Side-chain choices for a nanobody against a Cna B-type domain-containing protein

Our target is a Cna B-type domain-containing protein from Bacilli: ANGKEIVYTVTENAVEGYTTTYDKYNITNSYTPGQTSLTVTKAWDDKDNQDGKRPEAIQVQLYANDQKSGEVVTLTAANKWTHTWTGLAKKANKKDIVYTVKEVSKVEGYTTTVGTVENGNVTITNTYKPSTTSIKVNKVWKDKDNQDGLRPTSITINLLADGEVVKTETITPNADGDWSHTFTDLPEY

We start from this nanobody, with residues numbered sequentially along each chain: DVQLVESGGGLVQPGGSLRLSCAASGFTFSDYNMGWFRQAPGKEREFIGAIDKDDDIIYYAVSEKGRFTISRDNSKNTLYLQMNSLRPEDTAVYYCAADNRITIHPPGLSDADYWGQGTLVTVSS

In silico complex, binder last:
Amino acid sequence: ANGKEIVYTVTENAVEGYTTTYDKYNITNSYTPGQTSLTVTKAWDDKDNQDGKRPEAIQVQLYANDQKSGEVVTLTAANKWTHTWTGLAKKANKKDIVYTVKEVSKVEGYTTTVGTVENGNVTITNTYKPSTTSIKVNKVWKDKDNQDGLRPTSITINLLADGEVVKTETITPNADGDWSHTFTDLPEY
Amino acid sequence: DVQLVESGGGLVQPGGSLRLSCAASGFTFSDYNMGWFRQAPGKEREFIGAIDKDDDIIYYAVSEKGRFTISRDNSKNTLYLQMNSLRPEDTAVYYCAADNRITIHPPGLSDADYWGQGTLVTVSS
Repeated sequence: ANGKEIVYTVTENAVEGYTTTYDKYNITNSYTPGQTSLTVTKAWDDKDNQDGKRPEAIQVQLYANDQKSGEVVTLTAANKWTHTWTGLAKKANKKDIVYTVKEVSKVEGYTTTVGTVENGNVTITNTYKPSTTSIKVNKVWKDKDNQDGLRPTSITINLLADGEVVKTETITPNADGDWSHTFTDLPEY
Repeated sequence: DVQLVESGGGLVQPGGSLRLSCAASGFTFSDYNMGWFRQAPGKEREFIGAIDKDDDIIYYAVSEKGRFTISRDNSKNTLYLQMNSLRPEDTAVYYCAADNRITIHPPGLSDADYWGQGTLVTVSS
């Protein structure tokens, strides 16, 4: 037109999920995959490490669709017991990927619970279960088998921890004539 | 012929306790994750919690806040749900479920392989 050569260019209507680039008359669509993230936090319900049993580290494993994804991650006080996986693919084979976290370390004396994922956050909570012990007390009478009939029908015993009374129990004989009692659920430390 | 049979439901007053049982047969119990769901009238089925088959780690829905305790006894092929401090909003049919996936998929076992028929819990004065 106007005696000048016509200048031709090309464009493409947008394709959802693709970035289009142009080099002369060559059109390239590049796919930009969706990404997400997941943050895991270890929480301790142990009265601020009251008994000193909290480990220095625990280990977690990320899974994608029930398959291990990446390496085991170590959580410590130094990283504030937290880790974030970033740049996670949202989909595989046109379906959303289900991400889960599993604690691979077992912490003695703790019960582990895992919360649901909320806004890309999951909390693993270890609740301390204090060590307990028991003590069986056996009472023996040296009274010639109650010859004089003075034996009481019950007695009261005291359990002391480091010199302080912590439990008091009244004992009567069982059907076999045994005078015993077991104190249970006693703190070991 | 897999079966999961819940029992222990019934009428209980607010503040009371119930222990539900789920007896399992027809599969190797220790190879399966086990969990509890409930469905109140007019509501969608709700995940309560589950036990991981590999390490017995317990997964709870956030809303349960320590009133419910899940346990299992592999020697009796039985899953338990201890419910304390029951409220009228806990009224629902309670279901157990099982699958053998490596992990507990969020939200819990919603697409589990096996489901029980349910046991009704009613919390009312």

Every structure and outcome here is a computed prediction, and none has experimental backing.

The first candidate carries I104T, in the nanobody's CDR3, and its predicted interface is likely worse than that of our starting design. I104 only grazes the target's T100, yet with threonine there the binder cannot be placed reliably. So slight a contact does not explain the loss. The start remains our working design.

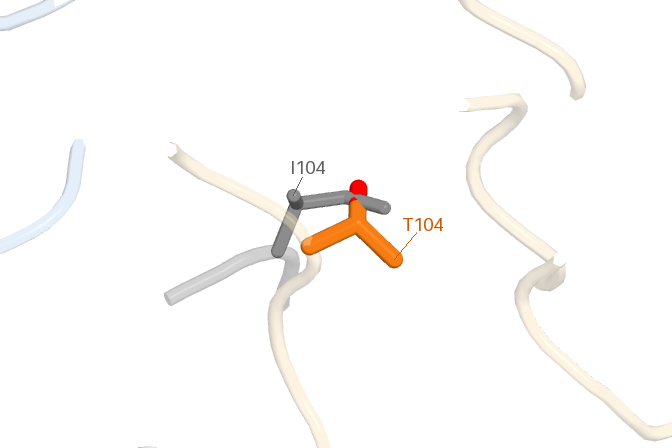
I104T is laid onto the earlier pose, with the old side chain gray and the new one orange; target residues, blue in close-ups, are too distant to appear here. Only one of the repeated predictions is pictured each time, with dashes for its possible hydrogen bonds; the discussion ignores those that don't recur across predictions.

Next is Y59W, in CDR2, and there is reason to expect weaker binding. The binder's Y59 rests against V114 on a target strand, whereas the tryptophan version finds no dependable pose. The double ring may be too bulky for that spot, and we keep tyrosine.

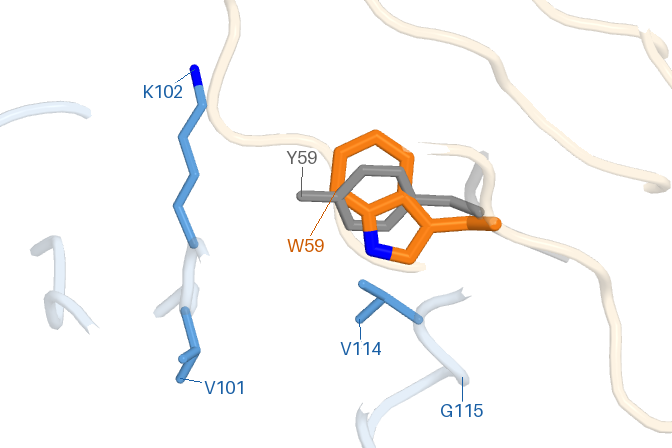
Y59W is laid onto the earlier pose beside target V101, K102, V114 and G115.

Introducing D54E, also in CDR2, is predicted to leave binding about the same. Aspartate forms a salt bridge with the target's K102, and glutamate does too, although the binder's P106 loses touch with target V98. Charge seems to matter more here than exact reach. With no gain, D54 stays.

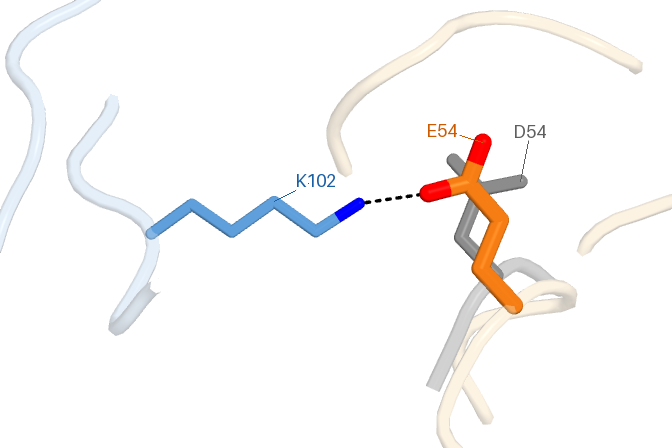
D54E is shown with target K102.

The I102R mutant, in CDR3, should bind less tightly than the working design. I102 lies against the target's Y63 and D66, and its backbone hydrogen-bonds to target D66 and K102. Arginine gives no convincing complex, despite the nearby aspartate. Perhaps its long, positive side chain sits poorly so close to the target's lysine.

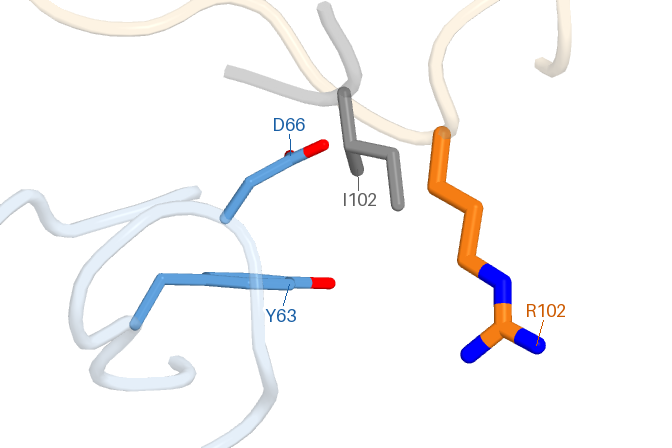
I102R is shown with target Y63 and D66.

Relative to the working design, Y59H makes the modelled interaction weaker. Histidine offers a smaller, more polar ring where tyrosine meets target V114, and the pose becomes uncertain. Simply having an aromatic ring appears not to be enough.

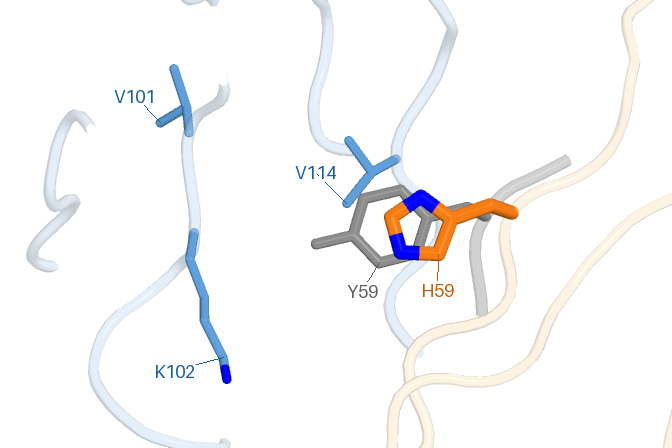
Y59H is shown with target V101, K102 and V114.

With Y59T, the computed interface is likely poorer than the working design's. No reliable pose emerges, plausibly because threonine is too short to cover the target's V114 as tyrosine does.

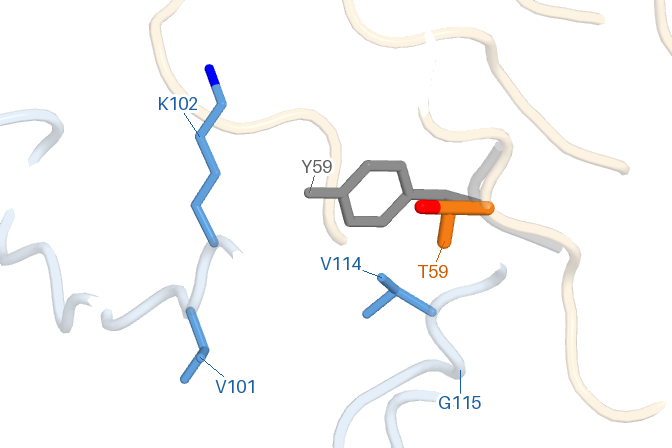
Y59T is laid onto the earlier pose beside target V101, K102, V114 and G115.

For I102G, we have reason to expect weaker binding. Glycine removes the side chain that lies against target Y63 and D66, and the binder has no clear placement. It may also loosen a stretch of backbone that hydrogen-bonds to the target. The working design is still the start.

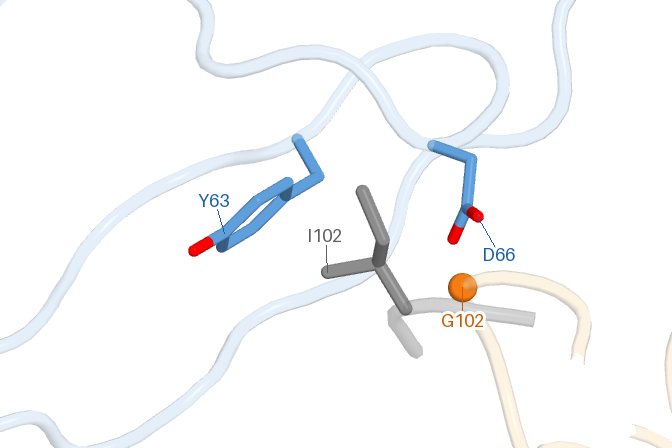
I102G is laid onto the earlier pose beside target Y63 and D66.

Introducing P107K, in CDR3, is predicted to raise binding. Neither proline nor lysine makes a lasting contact with the target, so the contacts offer no explanation. Removing proline's backbone constraint might let the loop settle differently. P107K joins the working design.

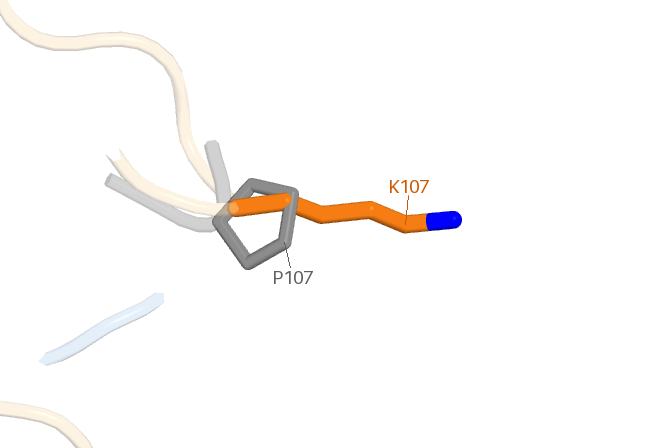
P107K is shown with no target residue near enough to draw.

The I57Y mutant, in CDR2, should bind far less tightly than the working design. I57 sits against the target's T112, and with tyrosine there is no trustworthy pose. Look at its neighbours: the binder's I58 and Y60 pair backbone to backbone with the target strand carrying T112 and V114. A large ring could plausibly hold those backbones apart.

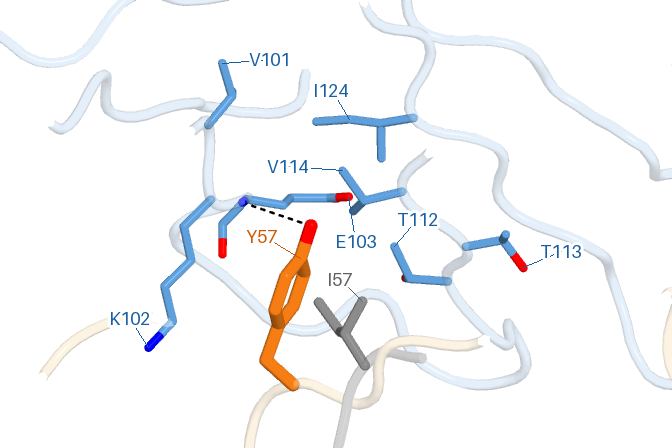
I57Y is shown among target residues including K102, E103, T112 and V114.

Relative to the working design, I102V makes the predicted interaction stronger. Valine, one carbon smaller, still touches target Y63 and D66 and keeps the backbone hydrogen bond to target K102, though not the one to D66. Along the loop, the binder's T103 gains contact with target K102, H105 a hydrogen bond to target D66, and P106 contact with target V117. The trim may let CDR3 seat more comfortably, and we carry it forward.

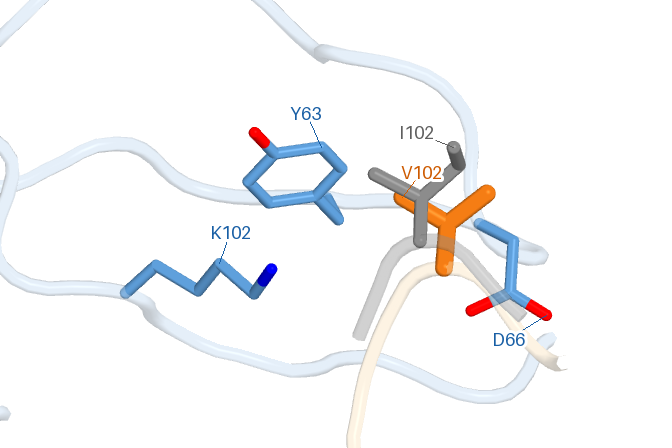
I102V is shown with target Y63, D66 and K102.

With D52N, in CDR2, the computed interface is likely far worse. The binder's D52 forms a salt bridge with the target's K102. Asparagine has nearly the same shape but no charge, and it yields no dependable pose. That points to the negative charge as the useful feature, and D52 stays.

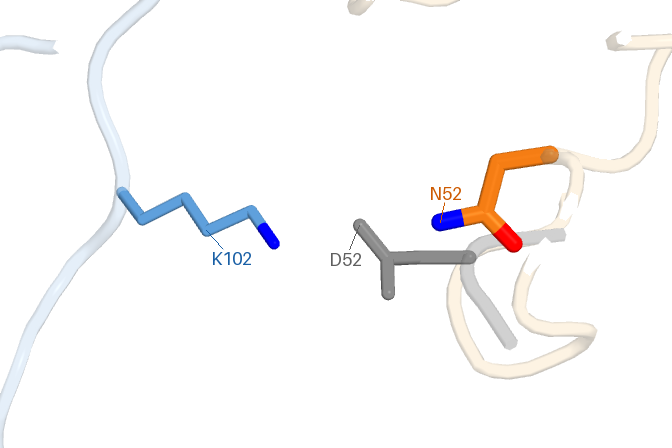
D52N is shown with target K102.

There is reason to expect that Y59I makes binding much weaker. Isoleucine is hydrophobic, as target V114 is, yet putting it in place of tyrosine leaves the complex poorly defined. Since tryptophan, histidine and threonine also fall short, this site seems to favor tyrosine's particular combination of size, flatness and polarity.

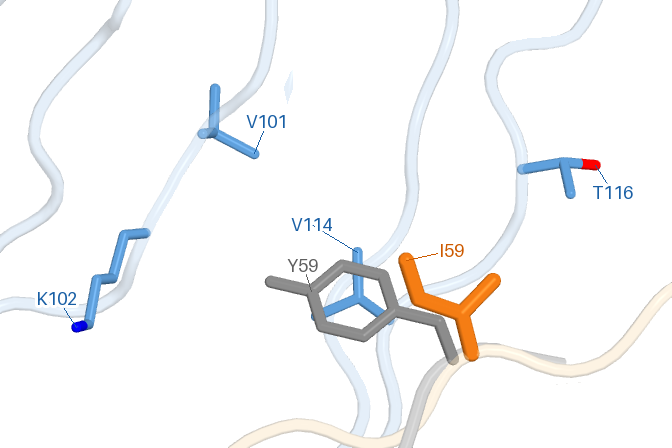
Y59I is shown with target V101, K102, V114 and T116.

Introducing G108Y, in CDR3, is expected to raise binding. Glycine has no persistent contact, while tyrosine lies against target D66 and V98 and hydrogen-bonds to the backbone of D66. The binder's R101 now touches that aspartate too, and V102 gains a backbone hydrogen bond to it. There is a price: the binder's F47 and Y60 lose contacts with target T116, and D52 loses its salt bridge, so that bridge may not be the whole story behind D52N. The firmer hold on the target loop apparently outweighs these losses, and Y108 enters the working design.

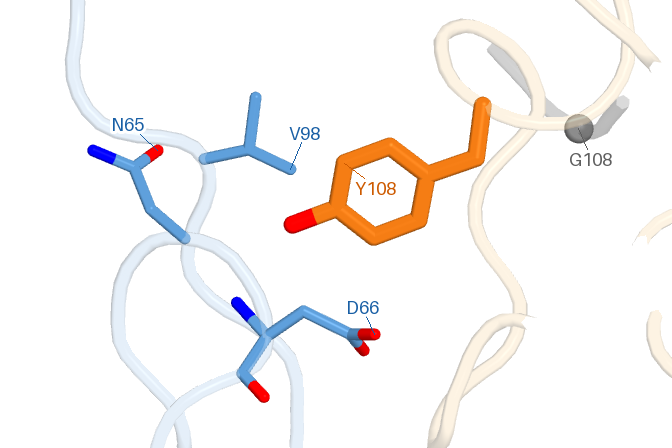
G108Y is shown with target N65, D66 and V98, the old binder laid onto the new pose.

The Y108K mutant should bind less tightly than the working design. Lysine still reaches target V98 but gives up both interactions with target D66, and the contacts just gained by the binder's R101 and V102 go too. The D52 salt bridge and the contacts with target T116 return without making up the difference. This supports the idea that tyrosine helps by engaging D66, so we keep it.

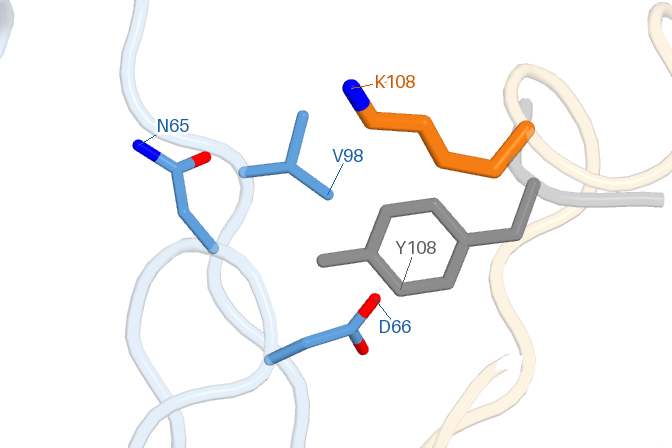
Y108K is shown with target N65, D66 and V98.

Relative to the working design, R101T, in CDR3, makes the modelled interaction neither clearly stronger nor weaker. Arginine leans on the target's D66, whereas threonine hardly reaches it. That contact seems to contribute little, despite the opposite charges. R101 remains.

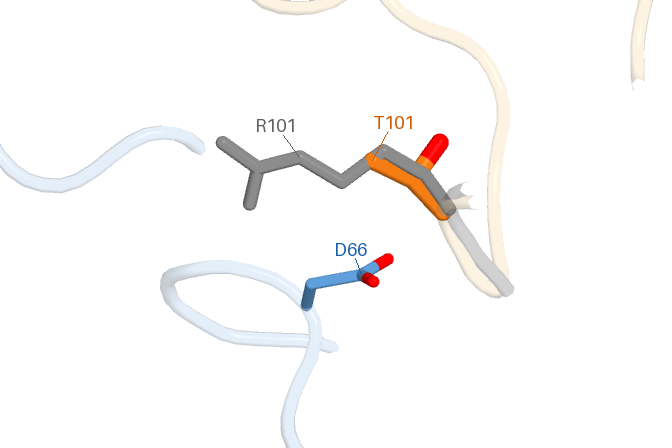
R101T is shown with target D66, the old binder laid onto the new pose.

With V102H, the predicted interface is likely on a par with the working design's. Histidine keeps the backbone hydrogen bonds to target D66 and K102 and still touches D66. It loses contact with target Y63, while the binder's D52 regains its salt bridge, and these changes may offset each other. The position evidently need not be strictly hydrophobic, but we stay with valine.

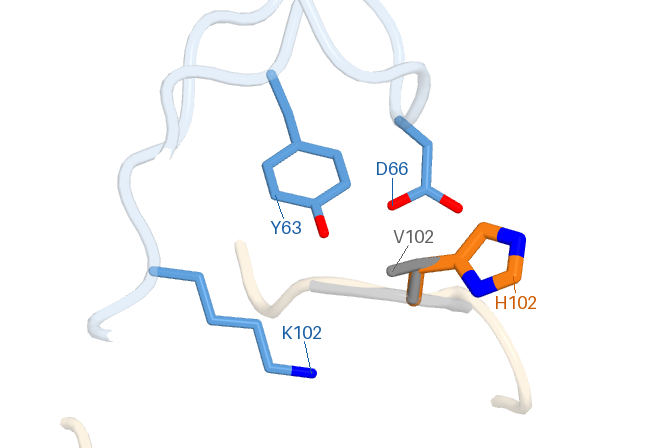
V102H is shown with target Y63, D66 and K102.

For I57T, there is reason to expect stronger binding. Threonine rests against the target's T112 just as isoleucine does, and the salt bridge from the binder's D52 to target K102 returns. Both side chains are beta-branched, which suits a strand, but the smaller, more polar one may fit better beside the paired backbones. That would agree with the poor showing of tyrosine here. I57T joins the working design.

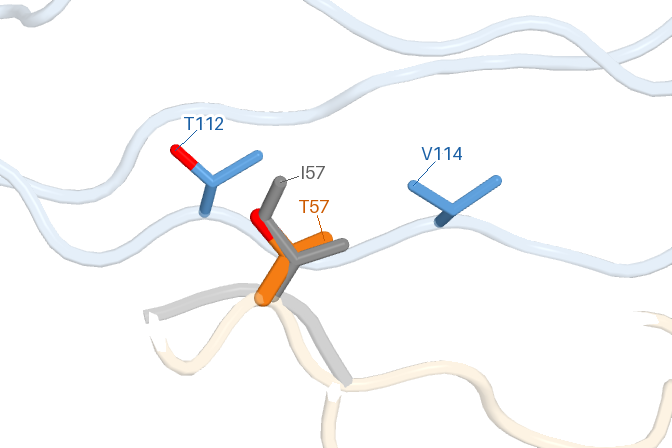
I57T is shown with target T112 and V114.

The T103Y mutant, in CDR3, should bind far less tightly. T103 nestles against target Y63 and T100, hydrogen-bonds to target D66 and T100, and adds a backbone bond to D66. Tyrosine touches target N65, D66 and T100, but loses Y63 and bonds instead to the backbone of N65 and D66. The binder's Y108 switches its hydrogen bond to N65, and R101 loses its contact. The ring probably disrupts a compact polar network that threonine fits, so T103 stays.

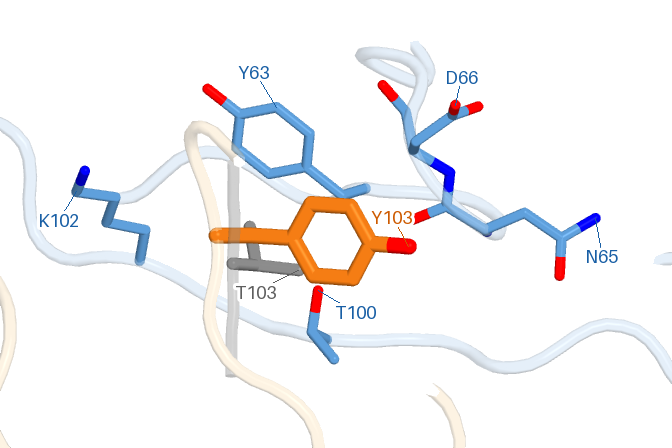
T103Y is shown with target Y63, N65, D66, T100 and K102.

The best design overall carries I57T, I102V, P107K and G108Y. Its interface is modelled with confidence, and it is predicted to bind far better than the start.

Here is its sequence: DVQLVESGGGLVQPGGSLRLSCAASGFTFSDYNMGWFRQAPGKEREFIGAIDKDDDTIYYAVSEKGRFTISRDNSKNTLYLQMNSLRPEDTAVYYCAADNRVTIHPKYLSDADYWGQGTLVTVSS

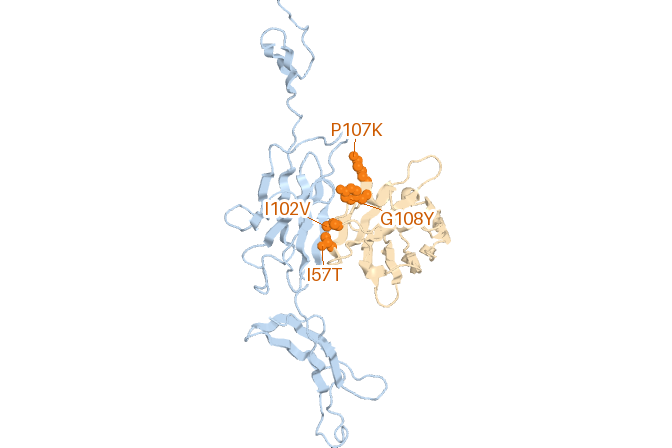
The final complex has the target pale blue and the binder pale orange, with side chains that differ from the start as orange spheres.

So what does this target want from a binder? Along its strand from T112 to V114, the predictions favor backbone pairing with the binder's I58 and Y60, supported by a small threonine at 57 and tyrosine at 59. Facing the target's K102, they favor acidic side chains: aspartate at binder position 52, and either aspartate or glutamate at 54.

Around the target's Y63, D66, V98 and T100, they favor a CDR3 with a moderately sized residue at 102, valine or histidine, a hydrogen-bonding threonine at 103 and tyrosine at 108. They also prefer isoleucine to threonine at 104 and lysine to proline at 107, for reasons the contacts leave open. In the binder, they argue against bulky rings at 57 or 103, removing the charge at 52, glycine or arginine at 102, and replacing the tyrosines at 59 and 108.